The target, a DUF1641 domain-containing protein from Enterobacterales: MAAHDIEKMWENLLKEDIGSRVQIIQEIHELILAGEIEVAKGMLRTLIKVTCGYPAISDEVGRNSKSIMRMLSPDVDPGVKAFMAVVRAAERQSEKAAAQAKIH

The starting binder, an antibody Fv: VH: QVQLVQSGAEVKKPGSSVKVSCKASGYTFVLLFIEWVRQAPGQGLEWMGIIQPKTGKTDYNQRFKGRVTITADESTSTAYMELSSLRSEDTAVYYCARDSPVLLALGDLWGQGTLVTVSS VL: DIVMTQTPLSLSVTPGQPASISCRSSQSLVDSKGRTYLHWYLQKPGQSPQLLIYEASKRASGVPDRFSGSGSGTDFTLKISRVEAEDVGVYYCMQDFSSTYTFGQGTKLEIK

The predicted pose of the binder on its target:
């Protein structure tokens, strides 16, 4: 199985299983607390890509999508407030989707 | 605290089977892929196969055609690799490793390895 | 299967000196989007392998900046700008472009 097929399977899992999104957010929090910021950024990029997209994050935090993408780029050291605002926005988007899934 | 812990070393006779376990802790087992890699004494690394634990979907290196079976038990957070019809050339250290959806590369986390010795 | 060929197979380096390891694939490891499916691993004596470089040039978390990767297509290089005692071990390139992953034969790095 080629790596790009694995990536698609992973993306499909995140799209179809809302519980997995909440669990990824919890893992991101733990990685941040452990100082594993580059791994946390990478997981956050994947989550945003397959769930709400950068425009939804942009609208919520008041920063343009390119600025958010650059902030999450490898080896970019973002300000703590700005980074955590993006993390919290992604969390709220994942929780919103989970609440909507339970209604239906 | 995030780790993959494998079962202990085994000594096997030719023609038998071995089943190596790989227990995940400190992360959400179902979310990430588990891959198996082996290394014969004094030799390089050889990829064996992959499993997606949530779905049970697998893919195998054709060199092992029909001899390798990879499974996962979500309730115990444990992956298994079973190699059948063992031969002396199957003597190796067997590793499990976790994929990261971030890196899309083998092994941001590795088990400690399990030595399997096949001898008469 | 994609054949991965490493050179040299063994390397003995004085501490503080640079080292360079080459990896060649039997076919291109770059997809239509420009993504490169070539990774580097280090196996220190008595340890499990560890990821050093992913996607040809990106350092994994916690990997010192003296490690760098370069290359595209079929020719790839791992460089260590200043070898330290802790860098001893066997270095492997690996491709996951195809459905069967393959490793190079390994390059053993030793200190003189």
């Amino acid at each position: 199985m080629a790596a790009h097929d694995i990536e698609k399977m992973w993306e499909n899992l995140l799209k179809e299983d809302i519980g997995s999104r909440v669990q990824i957010i919890q893992e991101i929090h733990e990685l941040i607390l452990a100082g594993e910021i580059e791994v946390a950024k990478g997981m956050l990029r994947t989550l945003i890509k397959v769930t709400c997209g950068y425009p939804a994050i942009s609208d919520e935090v008041g920063r343009n999508s390119k600025s958010i993408m650059r902030m999450l780029s490898p080896d970019v050291d973002p300000g703590v407030k700005a980074f955590m605002a993006v993390v919290r926005a992604a969390e709220r988007q994942s929780e919103k989707a989970a609440a909507q899934a339970k209604i239906h | 605290q995030v780790q993959l812990v494998q079962s202990g070393a085994e000594v096997k006779k030719p023609g038998s089977s071995v089943k190596v376990s790989c227990k995940a802790s400190g992360y959400t087992f179902v979310l990430l892929f588990i891959e198996w890699v082996r290394q014969a004494p004094g030799q390089g690394l050889e990829w064996m196969g992959i499993i997606q634990p949530k779905t049970g979907k697998t893919d195998y290196n054709q060199r092992f055609k029909g001899r390798v079976t990879i499974t996962a038990d979500e309730s115990t957070s444990t992956a298994y690799m079973e190699l059948s019809s063992l031969r002396s050339e199957d003597t190796a250290v067997y590793y499990c490793a976790r994929d990261s959806p971030v890196l899309l590369a083998l092994g941001d986390l590795w088990g400690q390895g399990t030595l399997v010795t096949v001898s008469s | 299967d994609i054949v991965m060929t490493q050179t040299p197979l063994s390397l003995s380096v004085t501490p503080g000196q640079p080292a360079s390891i080459s990896c060649r694939s039997s076919q291109s490891l770059v997809d239509s989007k420009g993504r490169t499916y070539l990774h580097w691993y280090l196996q220190k004596p008595g340890q499990s392998p560890q990821l050093l470089i992913y996607e040809a040039s990106k350092r994994a978390s916690g990997v010192p900046d003296r490690f760098s990767g370069s290359g595209s297509g079929t020719d790839f290089t791992l460089k260590i700008s200043r070898v330290e005692a802790e860098d001893v071990g066997v270095y492997y390139c690996m491709q996951d472009f195809s459905s069967t992953y393959t490793f190079g034969q390994g390059t053993k790095l030793e200190i003189k």

The site is a mostly helical surface that takes in the target's N-terminus. Initially, the heavy chain covers a hydrophobic strip formed by target I6, M9, W10 and L13, while the light chain meets target M1, A3, H4 and E7. Numbering is sequential along each chain. All structures and outcomes here are computed predictions, untested by experiment. Each variant is built on and compared with the incumbent, the best design so far.

The binder is altered by L to D at heavy position 31 and S to A at light position 99. Its predicted grip loosens. Heavy L31 in CDR-H1 lies against target W10, S20, Q23 and I24, and light S99 pairs backbone to backbone with target M1. The variant cannot be placed reliably, but burying a carboxylate beside tryptophan and isoleucine is a plausible cost.

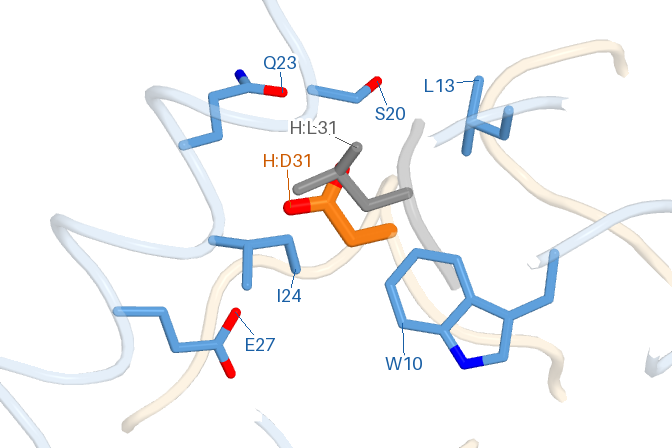
L to D at heavy position 31 near target W10, Q23 and I24, with the old side chain gray, the new one orange and target residues blue. Each close-up shows one of several predicted models, with close polar atoms joined by dashes; a bond that most other predictions lack is treated as absent in the text.

Per the model, D to R at heavy position 59 with S to F at light position 98 probably lowers affinity. Heavy D59 hydrogen-bonds to the backbone of target M1, which light S98 only grazes. The new contacts are uncertain, though arginine cannot replace aspartate as an acceptor, and both larger side chains may crowd the terminus.

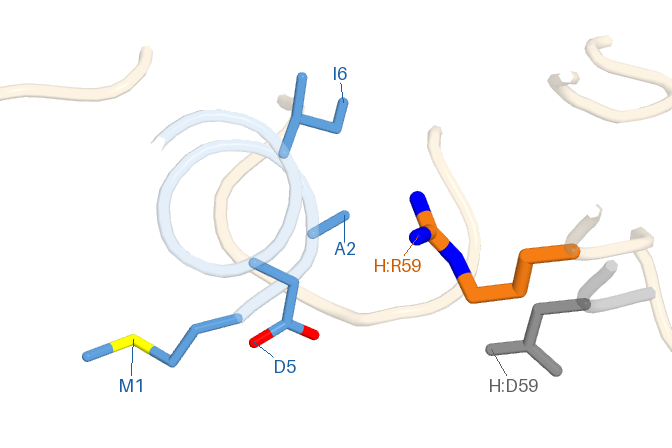
D to R at heavy position 59, beside target M1, A2, D5 and I6.

Binding after I to V at heavy position 50 and R to S at light position 35 is predicted to be weaker. Heavy I50 touches target I6, and light R35 forms a salt bridge with target E7. No dependable structure emerges, but valine offers less hydrophobic reach and serine has no charge to pair.

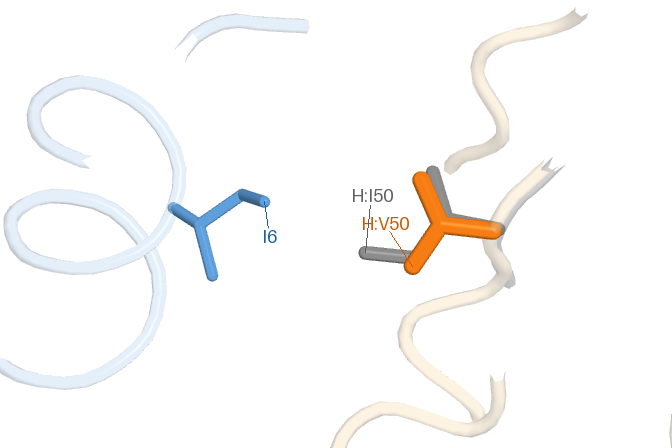
I to V at heavy position 50 near target I6, with the variant laid onto the incumbent's pose.

I read K to Y at heavy position 54 with Y to L at light position 37 as a predicted loss for binding. Heavy K54 lies along target L13 and pairs with target D17, while light Y37 covers target A3 and H4. Losing either the charge or the ring could matter; the variant's placement is too uncertain to say.

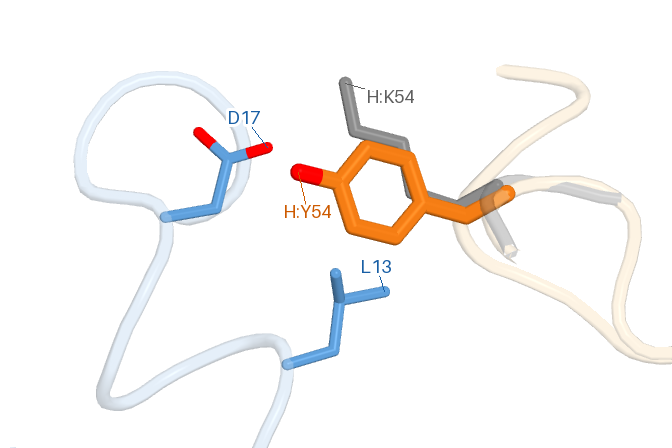
K to Y at heavy position 54 near target L13 and D17, overlaid on the incumbent's pose.

With S to T at light position 99 and Y to F at light position 101, modelled engagement wanes. Both original CDR-L3 residues hydrogen-bond to the backbone of target M1. Phenylalanine lacks the hydroxyl and branched threonine may strain the loop, although without a trustworthy structure these remain guesses.

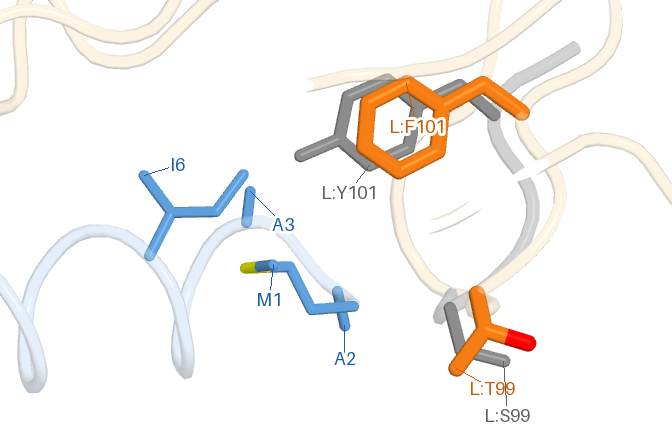
S to T at light position 99 and Y to F at light position 101, around target M1, A2 and A3.

Mutating Q to N at heavy position 52 and L to D at heavy position 103 loosens the computed grip. Heavy Q52 rests on target M9, whereas heavy L103 has no lasting contact. The new arrangement is unresolved. The shorter amide may fall short of the methionine, or the added charge may unsettle CDR-H3.

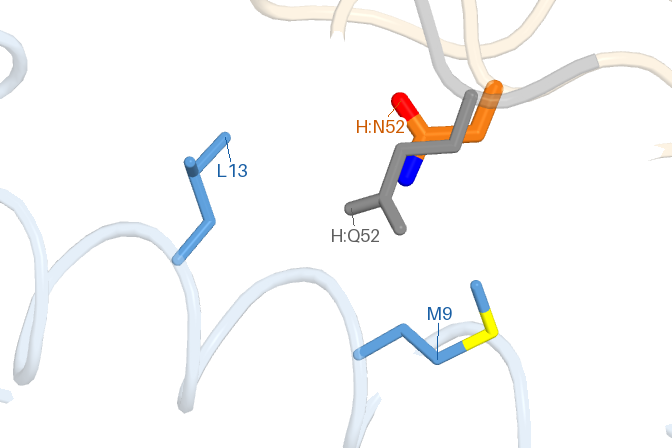
Q to N at heavy position 52, with target M9 and L13.

According to the model, F to Y at heavy position 33 with Q to M at heavy position 52 probably reduces affinity. Both original residues touch target M9, and heavy F33 also meets target I6. A hydroxyl may be unwelcome in this greasy patch, but there is no reliable geometry to check that against.

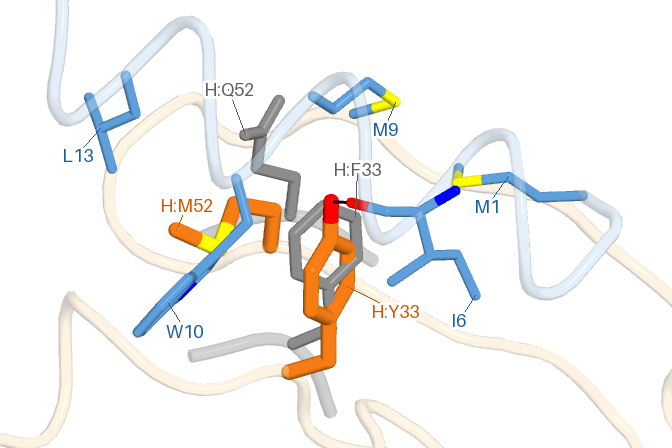
F to Y at heavy position 33 and Q to M at heavy position 52, near target I6, M9 and W10.

After K to E at heavy position 54 and P to V at heavy position 101, binding is expected to be weaker. Heavy K54 pairs with target D17, and heavy P101 sits against target W10. The variant's position is unclear. Glutamate could repel the aspartate, and giving up proline could relax a useful bend in CDR-H3.

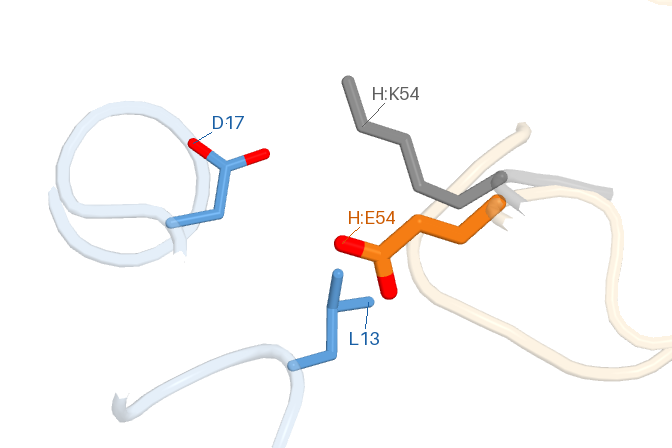
K to E at heavy position 54 near target L13 and D17, superposed on the incumbent's pose.

As I see it, D to Y at heavy position 99, S to E at light position 98 and Y to H at light position 101 together are a large predicted gain. Heavy D99 has no stable contact, whereas the tyrosine reaches target I6. Light E98 only brushes target M1 and A2, as serine does, and light H101 keeps the hydrogen bond to the target M1 backbone. Aromatic cover for the isoleucine is an appealing explanation, but no mutation is isolated. All three carry forward in the new incumbent.

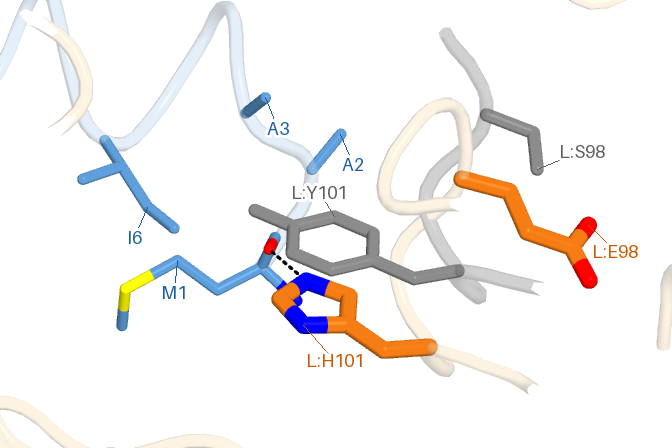
Y to H at light position 101 and S to E at light position 98, beside target M1, A2 and A3.

With V to I at heavy position 30 and H back to Y at light position 101, predicted engagement weakens. Heavy V30 skims target L13 and Q23, while isoleucine holds no steady contact. Light Y101 still bonds to target M1, but light S99 loses its backbone bond there. The smaller histidine may suit this corner better, though the heavy mutation clouds the comparison.

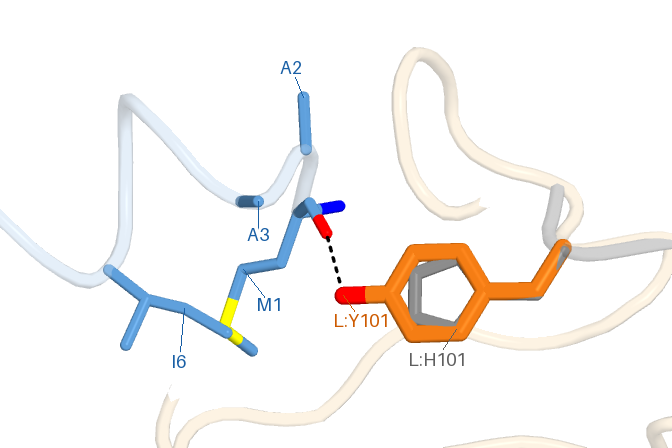
H to Y at light position 101 near target M1 and A3, with the incumbent laid onto the new pose.

The binder takes V to F at heavy position 102 and L to F at heavy position 106. Its modelled grip slackens. Heavy V102 touches target W10, and phenylalanine adds target G42, M43 and T46. Heavy position 106 has no persistent contact either way. The contacts do not explain this loss.

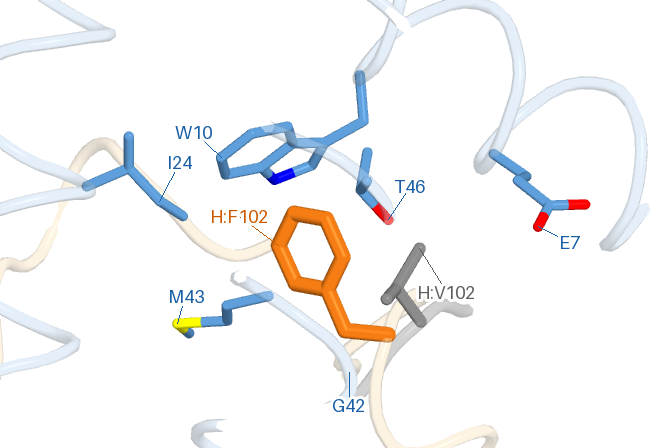
V to F at heavy position 102, among target W10, G42, M43 and T46.

Per the model, K to L at heavy position 57 with S to L at light position 99 probably lowers affinity sharply. Heavy L57 keeps the contact with target M9, and light L99 keeps the backbone bond while leaning on target M1. Elsewhere, heavy V2 and R98 gain target E36 and heavy K54 bonds to target Q23, but heavy T28, F33 and Q52 lose target Q23, M1 and M9 respectively. This suggests the whole binder shifts into a poorer fit.

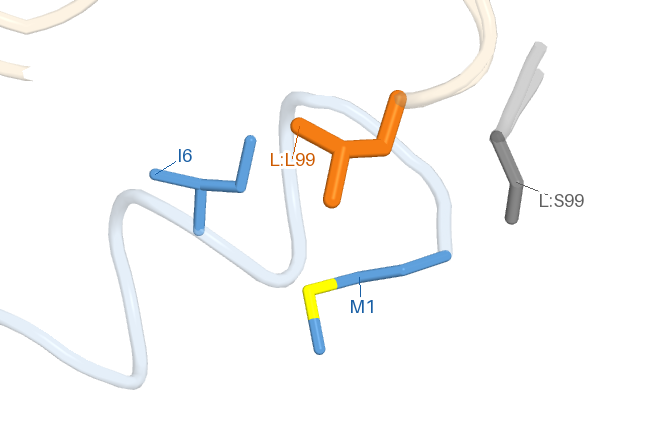
S to L at light position 99 near target M1 and I6, with the incumbent laid onto the new pose.

Binding after V to F at heavy position 102 and R to Y at light position 35 is computed to be much weaker. Heavy F102 retains target W10 and adds target T46, while light Y35 gives up the salt bridge to target E7 and finds no replacement. Both variants lacking that arginine fare worse, which hints that the charge matters, but each carries a second mutation.

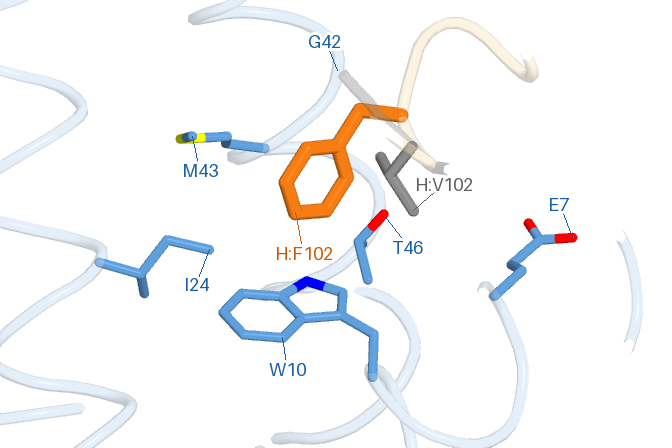
V to F at heavy position 102, with target E7, W10 and T46.

I take L to Y at heavy position 31 with K to I at heavy position 54 as a large predicted loss. Heavy Y31 keeps leucine's contacts with target W10 and I24, reaches target L13 and hydrogen-bonds to target S20 and Q23. Heavy I54 still touches target L13 but cannot pair with target D17. Heavy T28 and Q52 also lose target Q23 and M9, so the bulky ring may win its contacts at its neighbors' expense.

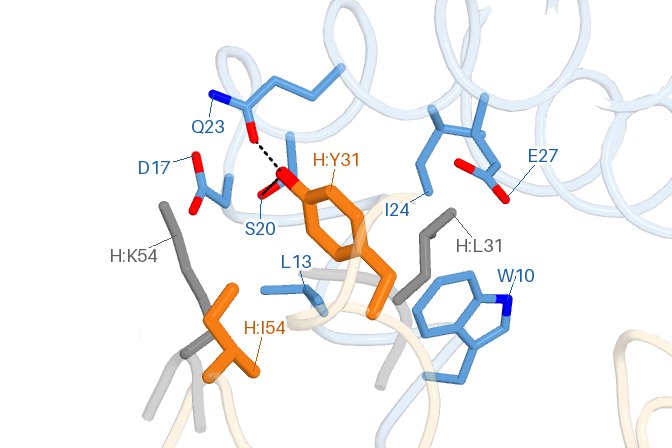
L to Y at heavy position 31 and K to I at heavy position 54, near target W10, L13, D17, S20 and Q23.

With L to Y at heavy position 32 and Y to F at heavy position 99, modelled engagement intensifies greatly. Heavy L32 has no firm contact in the incumbent, whereas tyrosine hydrogen-bonds to target E27 and lies against both it and target M43. Heavy T28 also gains target E27. Heavy F99 preserves the contact with target I6, so the CDR-H1 additions are the likelier cause, though not separately tested. Both mutations pass into the new incumbent.

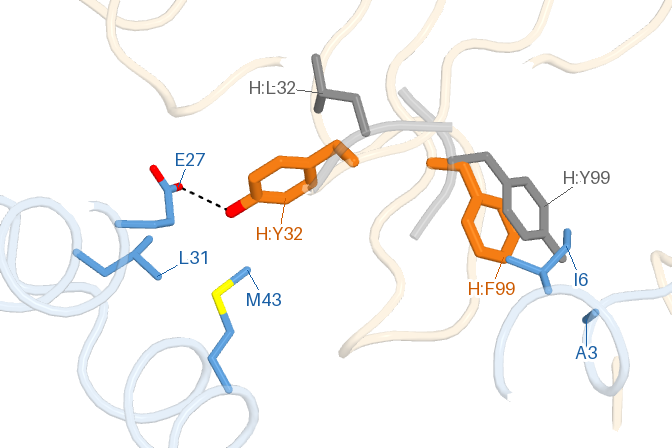
L to Y at heavy position 32 and Y to F at heavy position 99, with target I6, E27 and M43.

The binder is altered by V to T at heavy position 30 and F back to Y at heavy position 99. Its predicted grip tightens. Threonine resembles valine in shape, but its hydroxyl turns a glancing touch into a hydrogen bond with target Q23. Heavy Y99 stays on target I6, heavy L104 gains target A3, and heavy K54 loses its salt bridge to target D17. The new bond may contribute, and the bridge appears dispensable here. Both mutations are kept.

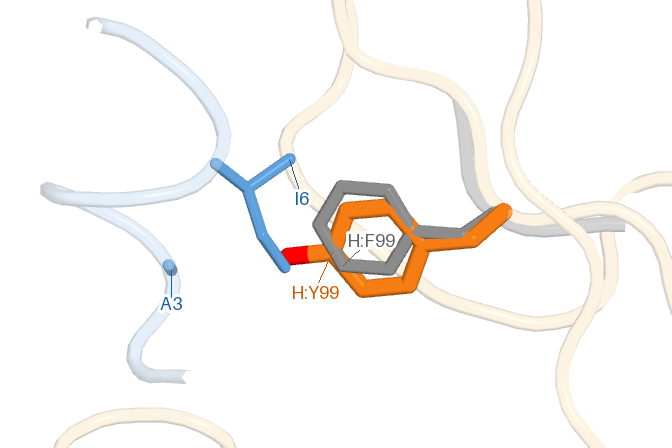
F to Y at heavy position 99, beside target A3 and I6.

This variant is the best overall and is predicted to bind far better than the start. It differs by heavy T30, Y32 and Y99 and light E98 and H101.

Its sequence: VH: QVQLVQSGAEVKKPGSSVKVSCKASGYTFTLYFIEWVRQAPGQGLEWMGIIQPKTGKTDYNQRFKGRVTITADESTSTAYMELSSLRSEDTAVYYCARYSPVLLALGDLWGQGTLVTVSS VL: DIVMTQTPLSLSVTPGQPASISCRSSQSLVDSKGRTYLHWYLQKPGQSPQLLIYEASKRASGVPDRFSGSGSGTDFTLKISRVEAEDVGVYYCMQDFESTHTFGQGTKLEIK

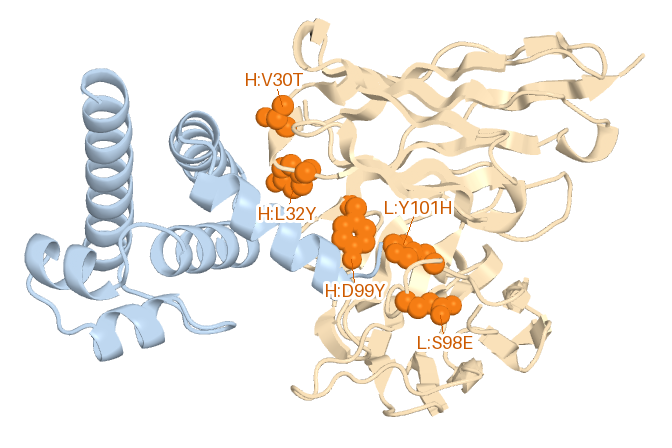
The whole final complex, with the target pale blue, the binder pale orange and side chains that differ from the start as orange spheres.

The predictions favor a hydrophobic center with polar anchors around it. At the center, they favor an aromatic ring at heavy position 99, joining heavy F33 and I50 over target I6, and compact nonpolar residues near target W10, namely heavy L31, P101 and V102. On one flank, the hydroxyls of heavy T30 and Y32 suit target Q23 and E27. On the other, heavy D59 and light D96, S99 and H101 hold the target's N-terminal backbone, while positively charged light R35 pairs with target E7.

The predictions disfavor variants with an acid or a large ring at heavy position 31, phenylalanine at heavy position 102, or replacements for heavy Q52, heavy K54, light R35 or light S99. Because the mutations come in groups, these preferences are inferences. The favored designs add contacts at underused positions, whereas enlarging a residue already seated on the target can add contacts and still accompany weaker predicted binding.